# Designing a minibinder along the strands of a DUF7848 protein

The surface this binder covers is mostly a pair of long β-strands, with exposed backbone edges and a helix near one end. It belongs to a DUF7848 domain-containing protein from Streptomyces. The 65-residue binder pairs its strand 1 with one edge and its strand 5 with the other. Every structure and binding outcome here is computed rather than measured.

Target sequence: MTRSVLRFVKHRITQQPGTDVTFAAECMACEWKVKPSADGAAVDIDCMSHTGRTGHPEFRRTCTSFAMVTRVGTEAASAR

Starting binder: QNSSLRYYFKIHIIEDGEPKELEFEADEDRGSRFVTLSDGTPAFLEFDLKNGIFTGTLEIKEKEQ

Co-folded model of the target and the binder:
């Protein structure tokens, strides 16, 4: 058999030390944008305020993170 | 009349010292889905955004021989 065996290898995603998830948002109906911040609740409140002022109800909320992807090994998990 | 938010994730990953990107849309701040990494590699993602921390697992297709 010469077919490649499709194999998926498990990895763990962990947030890169010293970084935060950054939240931003932009209105889908106009040029309004929220300044990126680590405070996602504040971003959401700002979006609700924009809707109150403009009637524009839709936003693209972007969540940006920096992460390490490491292969999961059973011996490391067992040591804990 | 109510605000509607659509999650868009941009995750800058480092795998074995190589920078790659993972981007996807979601209706919730947790879930699972198939994705394609920025280098074209297919993977299966399980993700969770909790308390400002992004975590998850990624089953990445092994490189062809």
């Amino acid at each position: 058999m010469t077919r490649s065996v499709l194999r998926f290898v498990k990895h763990r995603i962990t947030q890169q030390p010293g970084t935060d998830v950054t939240f931003a948002a932009e209105c889908m109906a106009c040029e309004w944008k929220v300044k990126p911040s680590a405070d996602g609740a504040a971003v959401d409140i700002d979006c609700m305020s924009h809707t109150g002022r403009t009637g524009h109800p839709e936003f693209r909320r972007t969540c940006t993170s920096f992460a390490m992807v490491t292969r999961v090994g059973t011996e490391a998990a067992s040591a804990r | 009349q109510n605000s509607s938010l659509r999650y868009y994730f941009k995750i800058h990953i480092i795998e074995d010292g190589e920078p790659k990107e993972l981007e996807f849309e979601a209706d919730e701040d947790r879930g699972s889905r198939f994705v394609t990494l920025s280098d074209g590699t297919p993977a299966f993602l399980e993700f969770d955004l909790k308390n400002g921390i992004f975590t998850g697992t990624l089953e990445i297709k092994e490189k062809e021989q």

Each step mutates the reference, meaning the best design so far. Target residues are always labelled as such, and all others are the binder's.

## The paired strands

Step 1. His12 lies against target Phe66, and Ile53 against target Gln15. What do H12Y and I53V do?

Prediction: The variant scores below the reference. Tyr12 adds contact with target Thr64, but nearby Ile14 loses its backbone hydrogen bond to target Val69. The larger ring may disturb the pairing, though neither mutation is tested alone.

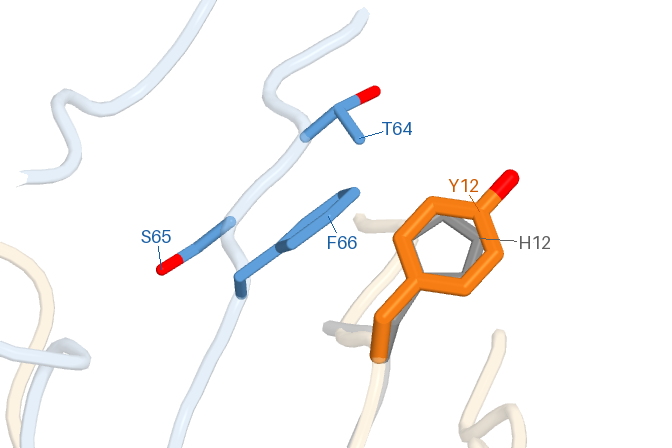
H12Y beside target Thr64, Ser65 and Phe66, with the old side chain gray, the new one orange and target residues blue. In every panel, a dashed line is a polar contact in that particular model; the discussion ignores those that don't recur across predictions.

Step 2. Leu5 touches target Asp44 and Phe59, while Ile11 meets target Ser65. How do L5N and I11R fare?

Prediction: Binding is far less likely, by the model, which cannot place the binder with confidence. Putting polar side chains at these hydrophobic positions plausibly removes packing that supports strand 1.

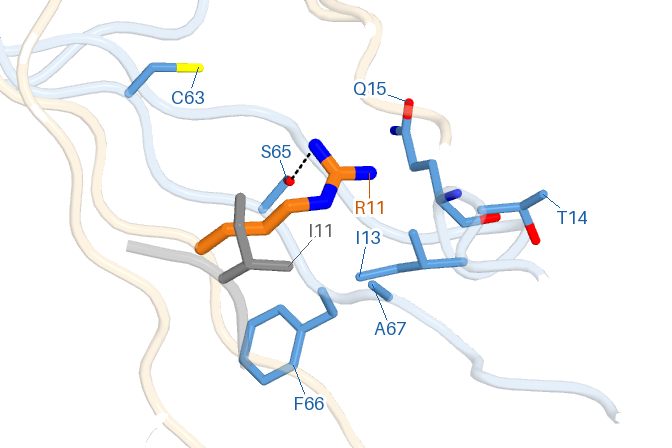
I11R among target Ile13, Cys63, Ser65 and Ala67.

Step 3. Ile53 contacts target Gln15, and Lys61 rests on target Phe8. What follows from I53V with K61L?

Prediction: The pair is superior by the score and is carried forward. Val53 only grazes the target, while Leu61 spreads across target Leu6, Arg7 and Phe8. Leucine probably suits this largely hydrophobic patch, although its contribution is not isolated.

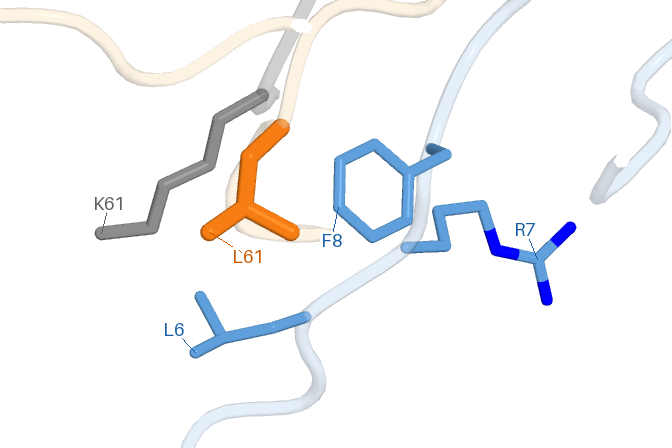
K61L next to target Leu6, Arg7 and Phe8.

Step 4. Glu62 pairs with the backbone of target Arg7, touches target Val9 and forms a salt bridge with target Arg71. What if E62K reverses its charge?

Prediction: Predicted binding is stronger, and Lys62 joins the reference. It keeps the pairing and packing but gives up the salt bridge, while distant Phe54 gains contact with target Ser65. These contacts do not readily explain the gain.

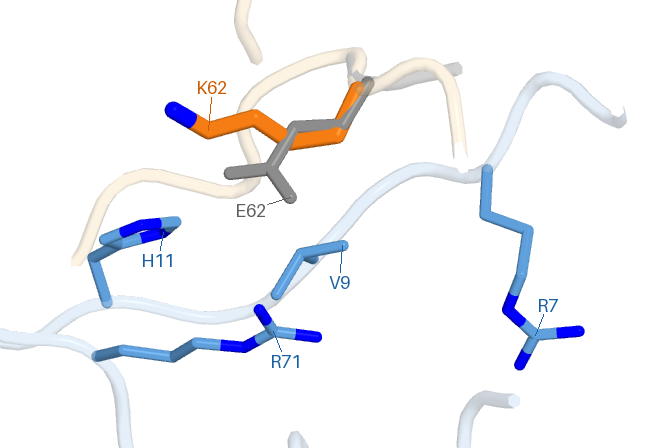
E62K with target Arg7, Val9, His11 and Arg71.

Step 5. Val53 skims the target. Phe54 sits against target Ile13 and Ser65, with a backbone hydrogen bond to target Gln15. What comes of V53I and F54L?

Prediction: This design is inferior by the score. Ile53 regains target Gln15, but Leu54 keeps only target Ile13, and Ser3 and Ser4 lose contacts too. The aromatic ring may fill this site better than leucine.

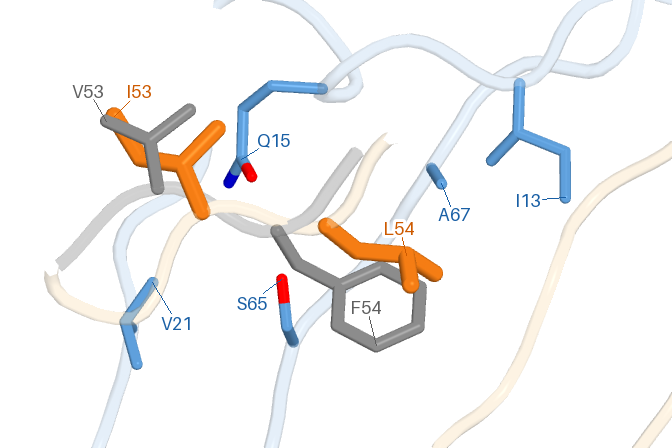
F54L and V53I near target Ile13, Gln15, Val21 and Ser65.

Step 6. Phe9 touches target Cys63, and Glu64 forms salt bridges with target Arg7 and Arg71. Where do F9M and E64L lead?

Prediction: They score below the reference. Met9 still reaches target Cys63 and Leu64 keeps its backbone pairing, but the salt bridges vanish and the binder's N-terminus loosens again. Losing the negative charge is one plausible cause.

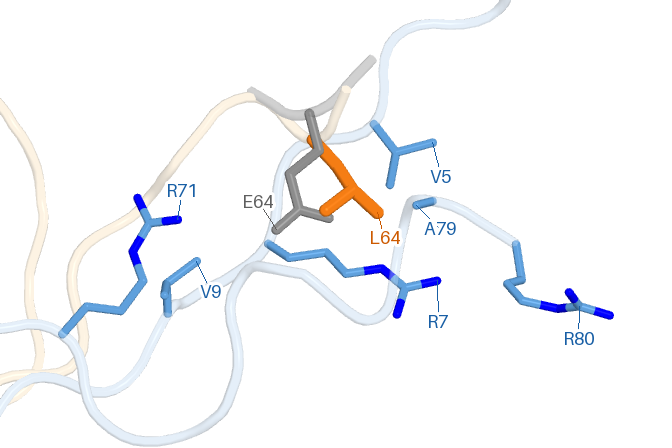
E64L alongside target Val5, Arg7 and Arg71.

## Along strand 1

Step 7. Tyr8 lies over target Arg60 and Thr62, Ile14 pairs with target Ala67 and Val69, and Asp16 brushes that valine. What about Y8F, I14L and D16T together?

Prediction: Modelled binding is weaker. Phe8 preserves the tyrosine's contacts, and Thr16 has no lasting contact. Leu14 reaches target Gln16 and Phe66 but loses its backbone bond to target Val69, so fraying of the pairing may contribute.

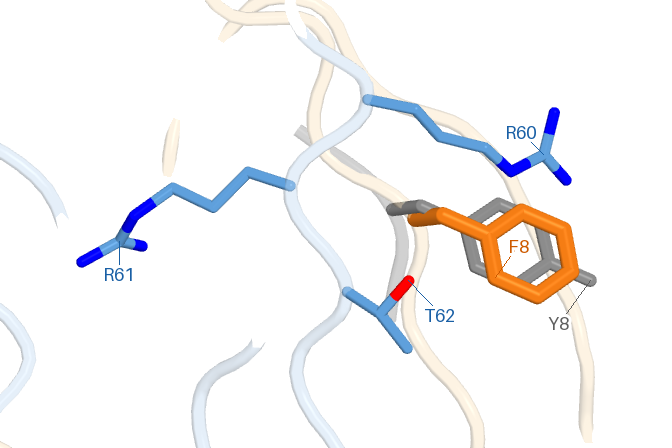
Y8F beside target Arg60, Arg61 and Thr62.

Step 8. What does Y8L alone do, replacing the ring that covers target Arg60 and Thr62?

Prediction: The design is less likely to bind, by the model. Leu8 retains the backbone hydrogen bonds but loses the side-chain packing. A broad, flat ring probably covers the arginine and threonine in a way that leucine cannot.

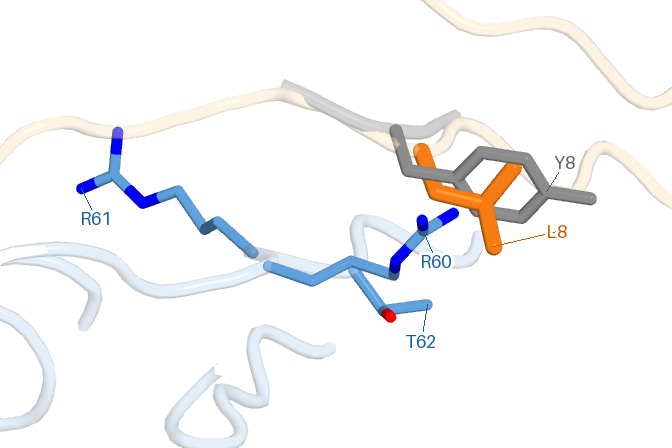
Y8L beside target Arg60, Arg61 and Thr62.

## The ends of the binder chain

Step 9. Leu5 nestles among target Cys47, Phe59 and Arg61, Ile60 touches target His11, and Leu61 spans target Leu6 to Phe8. How do L5K, I60K and L61K compare?

Prediction: The lysines score below the reference. Lys60 and Lys61 keep most contacts, but Lys5 finds no stable partner, and neighboring Ser3 and Ser4 lose hydrogen bonds. Together with step 2, this suggests that position 5 prefers a hydrophobic residue.

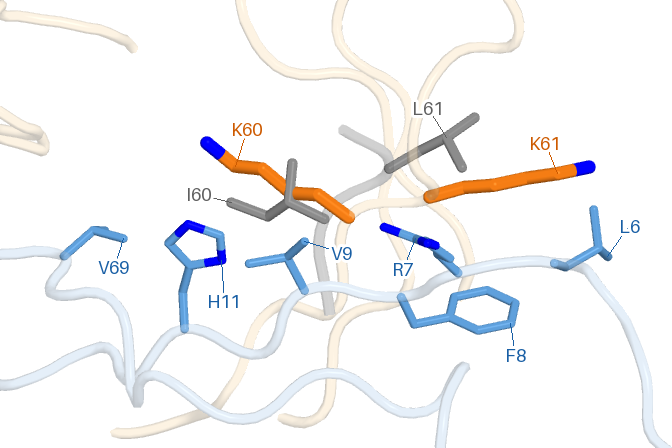
I60K and L61K with target Leu6, Phe8, Val9 and His11.

Step 10. Gly52 hardly reaches the target, Leu58 rests against target Ile13 and Val69, and Glu64 bridges to target Arg7 and Arg71. What happens with G52Y, L58K and E64W?

Prediction: The variant is far inferior by the score, and no reliable complex emerges. Placing a charge in the hydrophobic site of Leu58 could be costly, as could losing the salt bridges, but the effects cannot be separated.

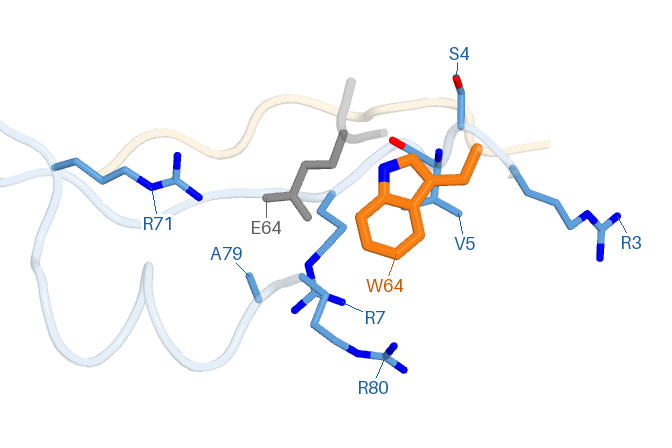
E64W, laid onto the earlier design's pose, near target Val5, Arg7 and Arg71.

Step 11. Tyr7 leans on target Arg61, and Lys63 on target Ser4 and Leu6. What do Y7T and K63R bring?

Prediction: Computed binding is stronger, and both mutations enter the reference. Each keeps its packing and adds a hydrogen bond, Thr7 to target Arg61 and Arg63 to target Ser4. Asp29 also gains a salt bridge with target Arg61. These polar links may outweigh the contacts that Phe54 loses.

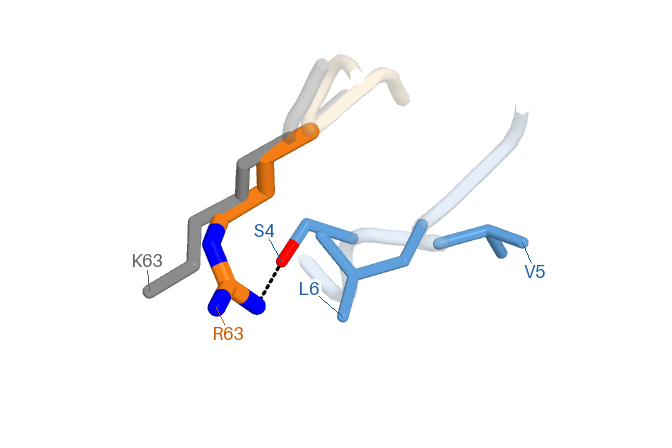
K63R next to target Ser4, Val5 and Leu6.

## Strand 5 and its surroundings

Step 12. Thr57 touches target Lys10. Does T57I change anything?

Prediction: The score is about level, so Thr57 stays. Ile57 additionally reaches target Arg12, while Ile14 loses target Met68. Threonine and isoleucine are both β-branched and may suit the strand equally well.

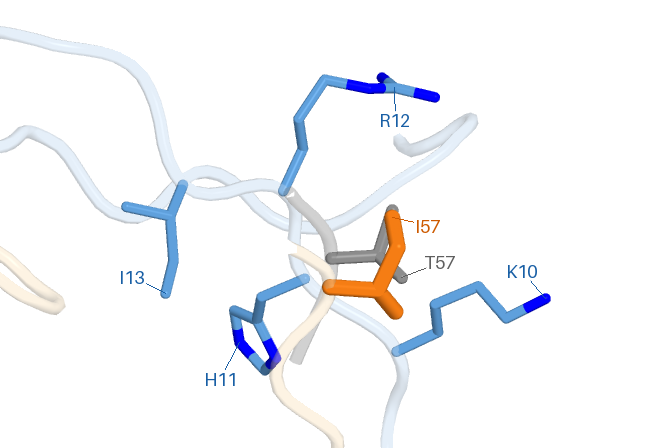
T57I along target Lys10, His11, Arg12 and Ile13.

Step 13. Arg33 has no persistent target contact, and Val53 only grazes target Gln15 and Val21. What is the effect of R33V with V53R?

Prediction: Predicted binding is weaker. Neither new residue engages the target more than before, and Ser3 loses its hold on target Met48, Thr51 and Phe59. An indirect effect through the binder's fold is possible.

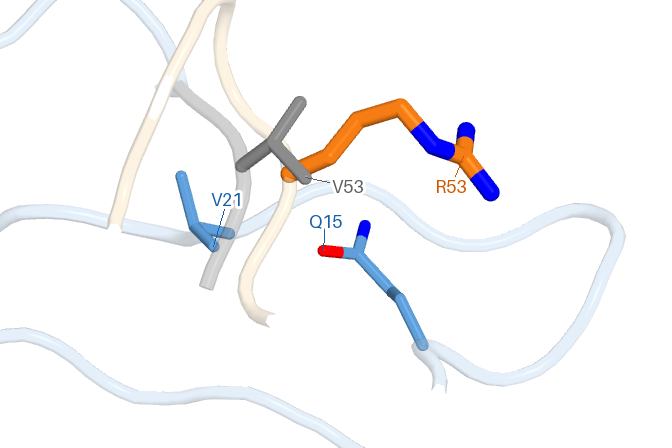
V53R near target Gln15 and Val21.

Step 14. Leu61 covers target Leu6, Arg7 and Phe8. How does its isomer do in L61I?

Prediction: The two are roughly tied, and Leu61 remains. Ile61 loses target Arg7 but keeps target Leu6 and Phe8, which are presumably the more important partners.

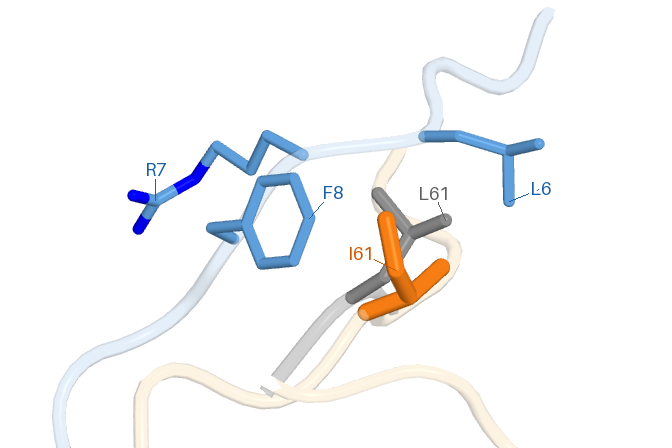
L61I against target Leu6, Arg7 and Phe8.

Step 15. Gly52 and Val53 both sit at the fringe of target Gln15 and Val21. What do G52K and V53R do there?

Prediction: Binding is about as likely as before, by the model, and the reference stands. Lys52 makes a backbone hydrogen bond with target Val21, and Arg53 contacts target Gln15, while Leu5 loses target Phe59. New contacts at this rim seem to bring no net benefit.

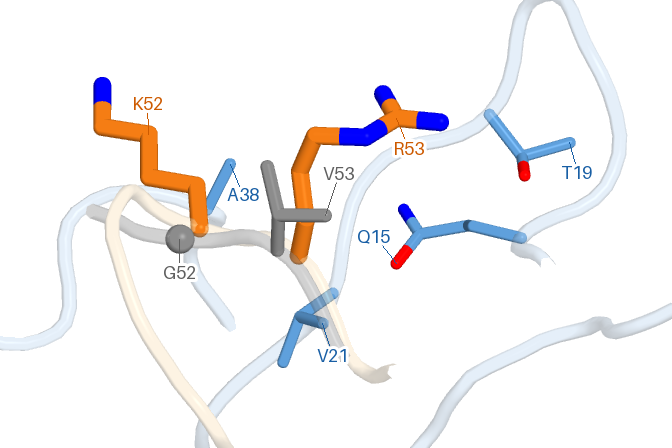
G52K and V53R around target Gln15, Thr19 and Val21.

Step 16. Glu59 lies against target Phe8 and Lys10, and Val53 remains at the rim. What if V53R comes with E59D?

Prediction: The design scores about even with the reference and is not kept. Arg53 touches target Gln15 and hydrogen bonds to the backbone of target Thr19, while Asp59 keeps the glutamate's partners. With V53R tolerated twice, R33V looks the likelier cause of the drop in step 13.

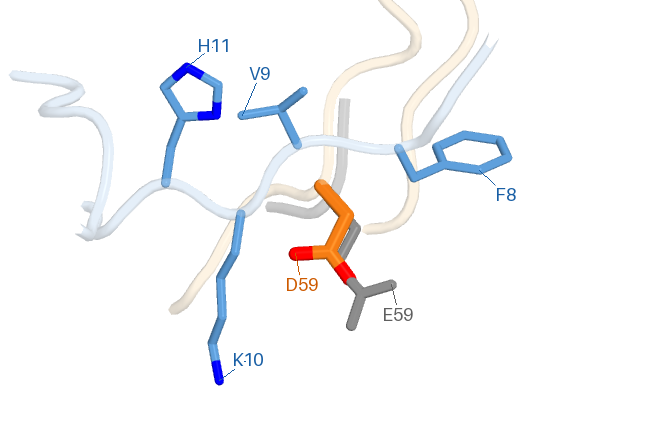
E59D beside target Phe8, Val9, Lys10 and His11.

Step 17. The binder's Ile13 touches target Val69, Asp27 sits in a loop without steady target contact, and Glu59 meets target Phe8 and Lys10. How do I13V, D27P and E59D fare?

Prediction: The trio scores above the reference and is adopted. Val13 and Asp59 keep the same partners, and Pro27 stays off the target. Leu5 regains target Arg61 and Phe54 regains target Ser65, while Asp29 loses its salt bridge. Proline might stiffen the loop, but the contacts give no clear explanation.

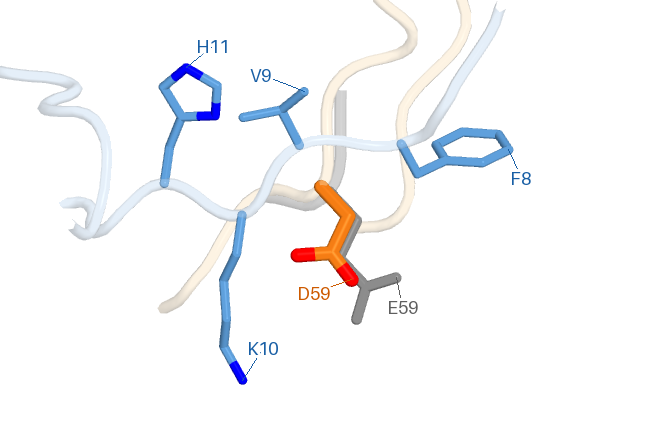
E59D with target Phe8, Val9, Lys10 and His11.

Step 18. Gly56 pairs with the backbone of target Ile13, and Asp59 touches target Phe8 and Lys10. What results from G56L and D59Y?

Prediction: The variant is inferior by the score. Tyr59 adds target Val9, but Leu56 trades its backbone hydrogen bond for side-chain contact, and Leu49 loses target Val21 and Phe23. Bulk in place of glycine may push the strands apart.

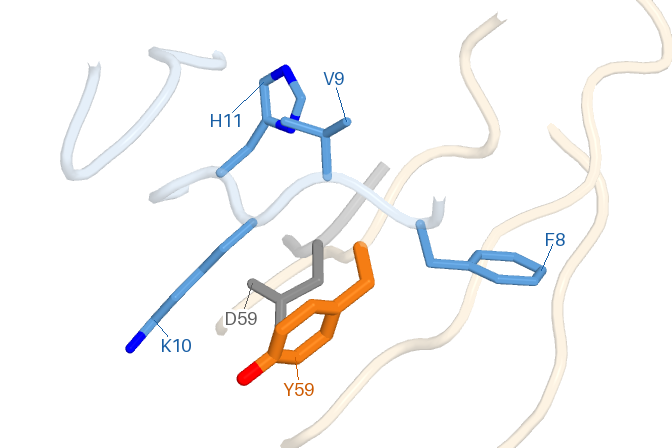
D59Y along target Phe8, Val9, Lys10 and His11.

## The whole interface

The best design comes from step 17 and carries Y7T, I13V, D27P, I53V, E59D, K61L, E62K and K63R. It scores far above the start, and its interface is predicted with confidence.

Final binder: QNSSLRTYFKIHVIEDGEPKELEFEAPEDRGSRFVTLSDGTPAFLEFDLKNGVFTGTLDILKREQ

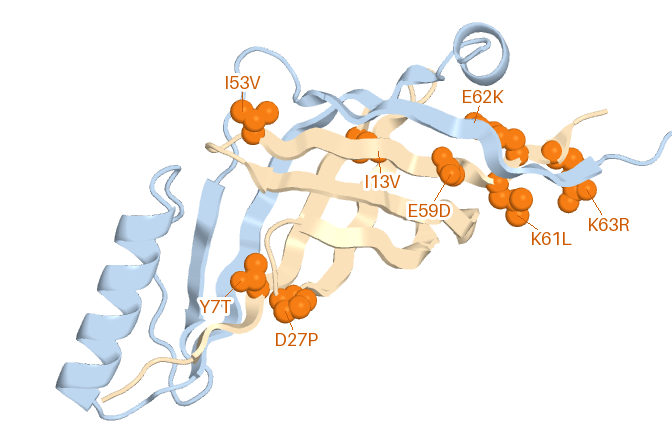
The final complex, with the target pale blue, the binder pale orange and side chains that differ from the start as orange spheres.

The predictions favor a binder that keeps backbone pairing along both target edges, through even-numbered positions 4 to 14 and 56 to 64. The clearest side-chain packing preference is for an aromatic ring at position 8, over target Arg60.

Evidence from combined mutations favors hydrophobic residues at positions 5 and 58, phenylalanine at 54 against target Ile13, and glycine at 56. Leucine or isoleucine at 61 suits target Leu6 and Phe8. Among polar residues, the predictions favor Thr7 and Arg63 together as hydrogen-bond partners, and glutamate at 64 beside target Arg7. At 62, however, lysine outscores glutamate, so a salt bridge is not always worth keeping.

The changes to avoid, by these predictions, are polar or charged residues in the hydrophobic sites, leucine in place of the rings at 8 and 54, and substitutions that interrupt backbone pairing around positions 14 and 56.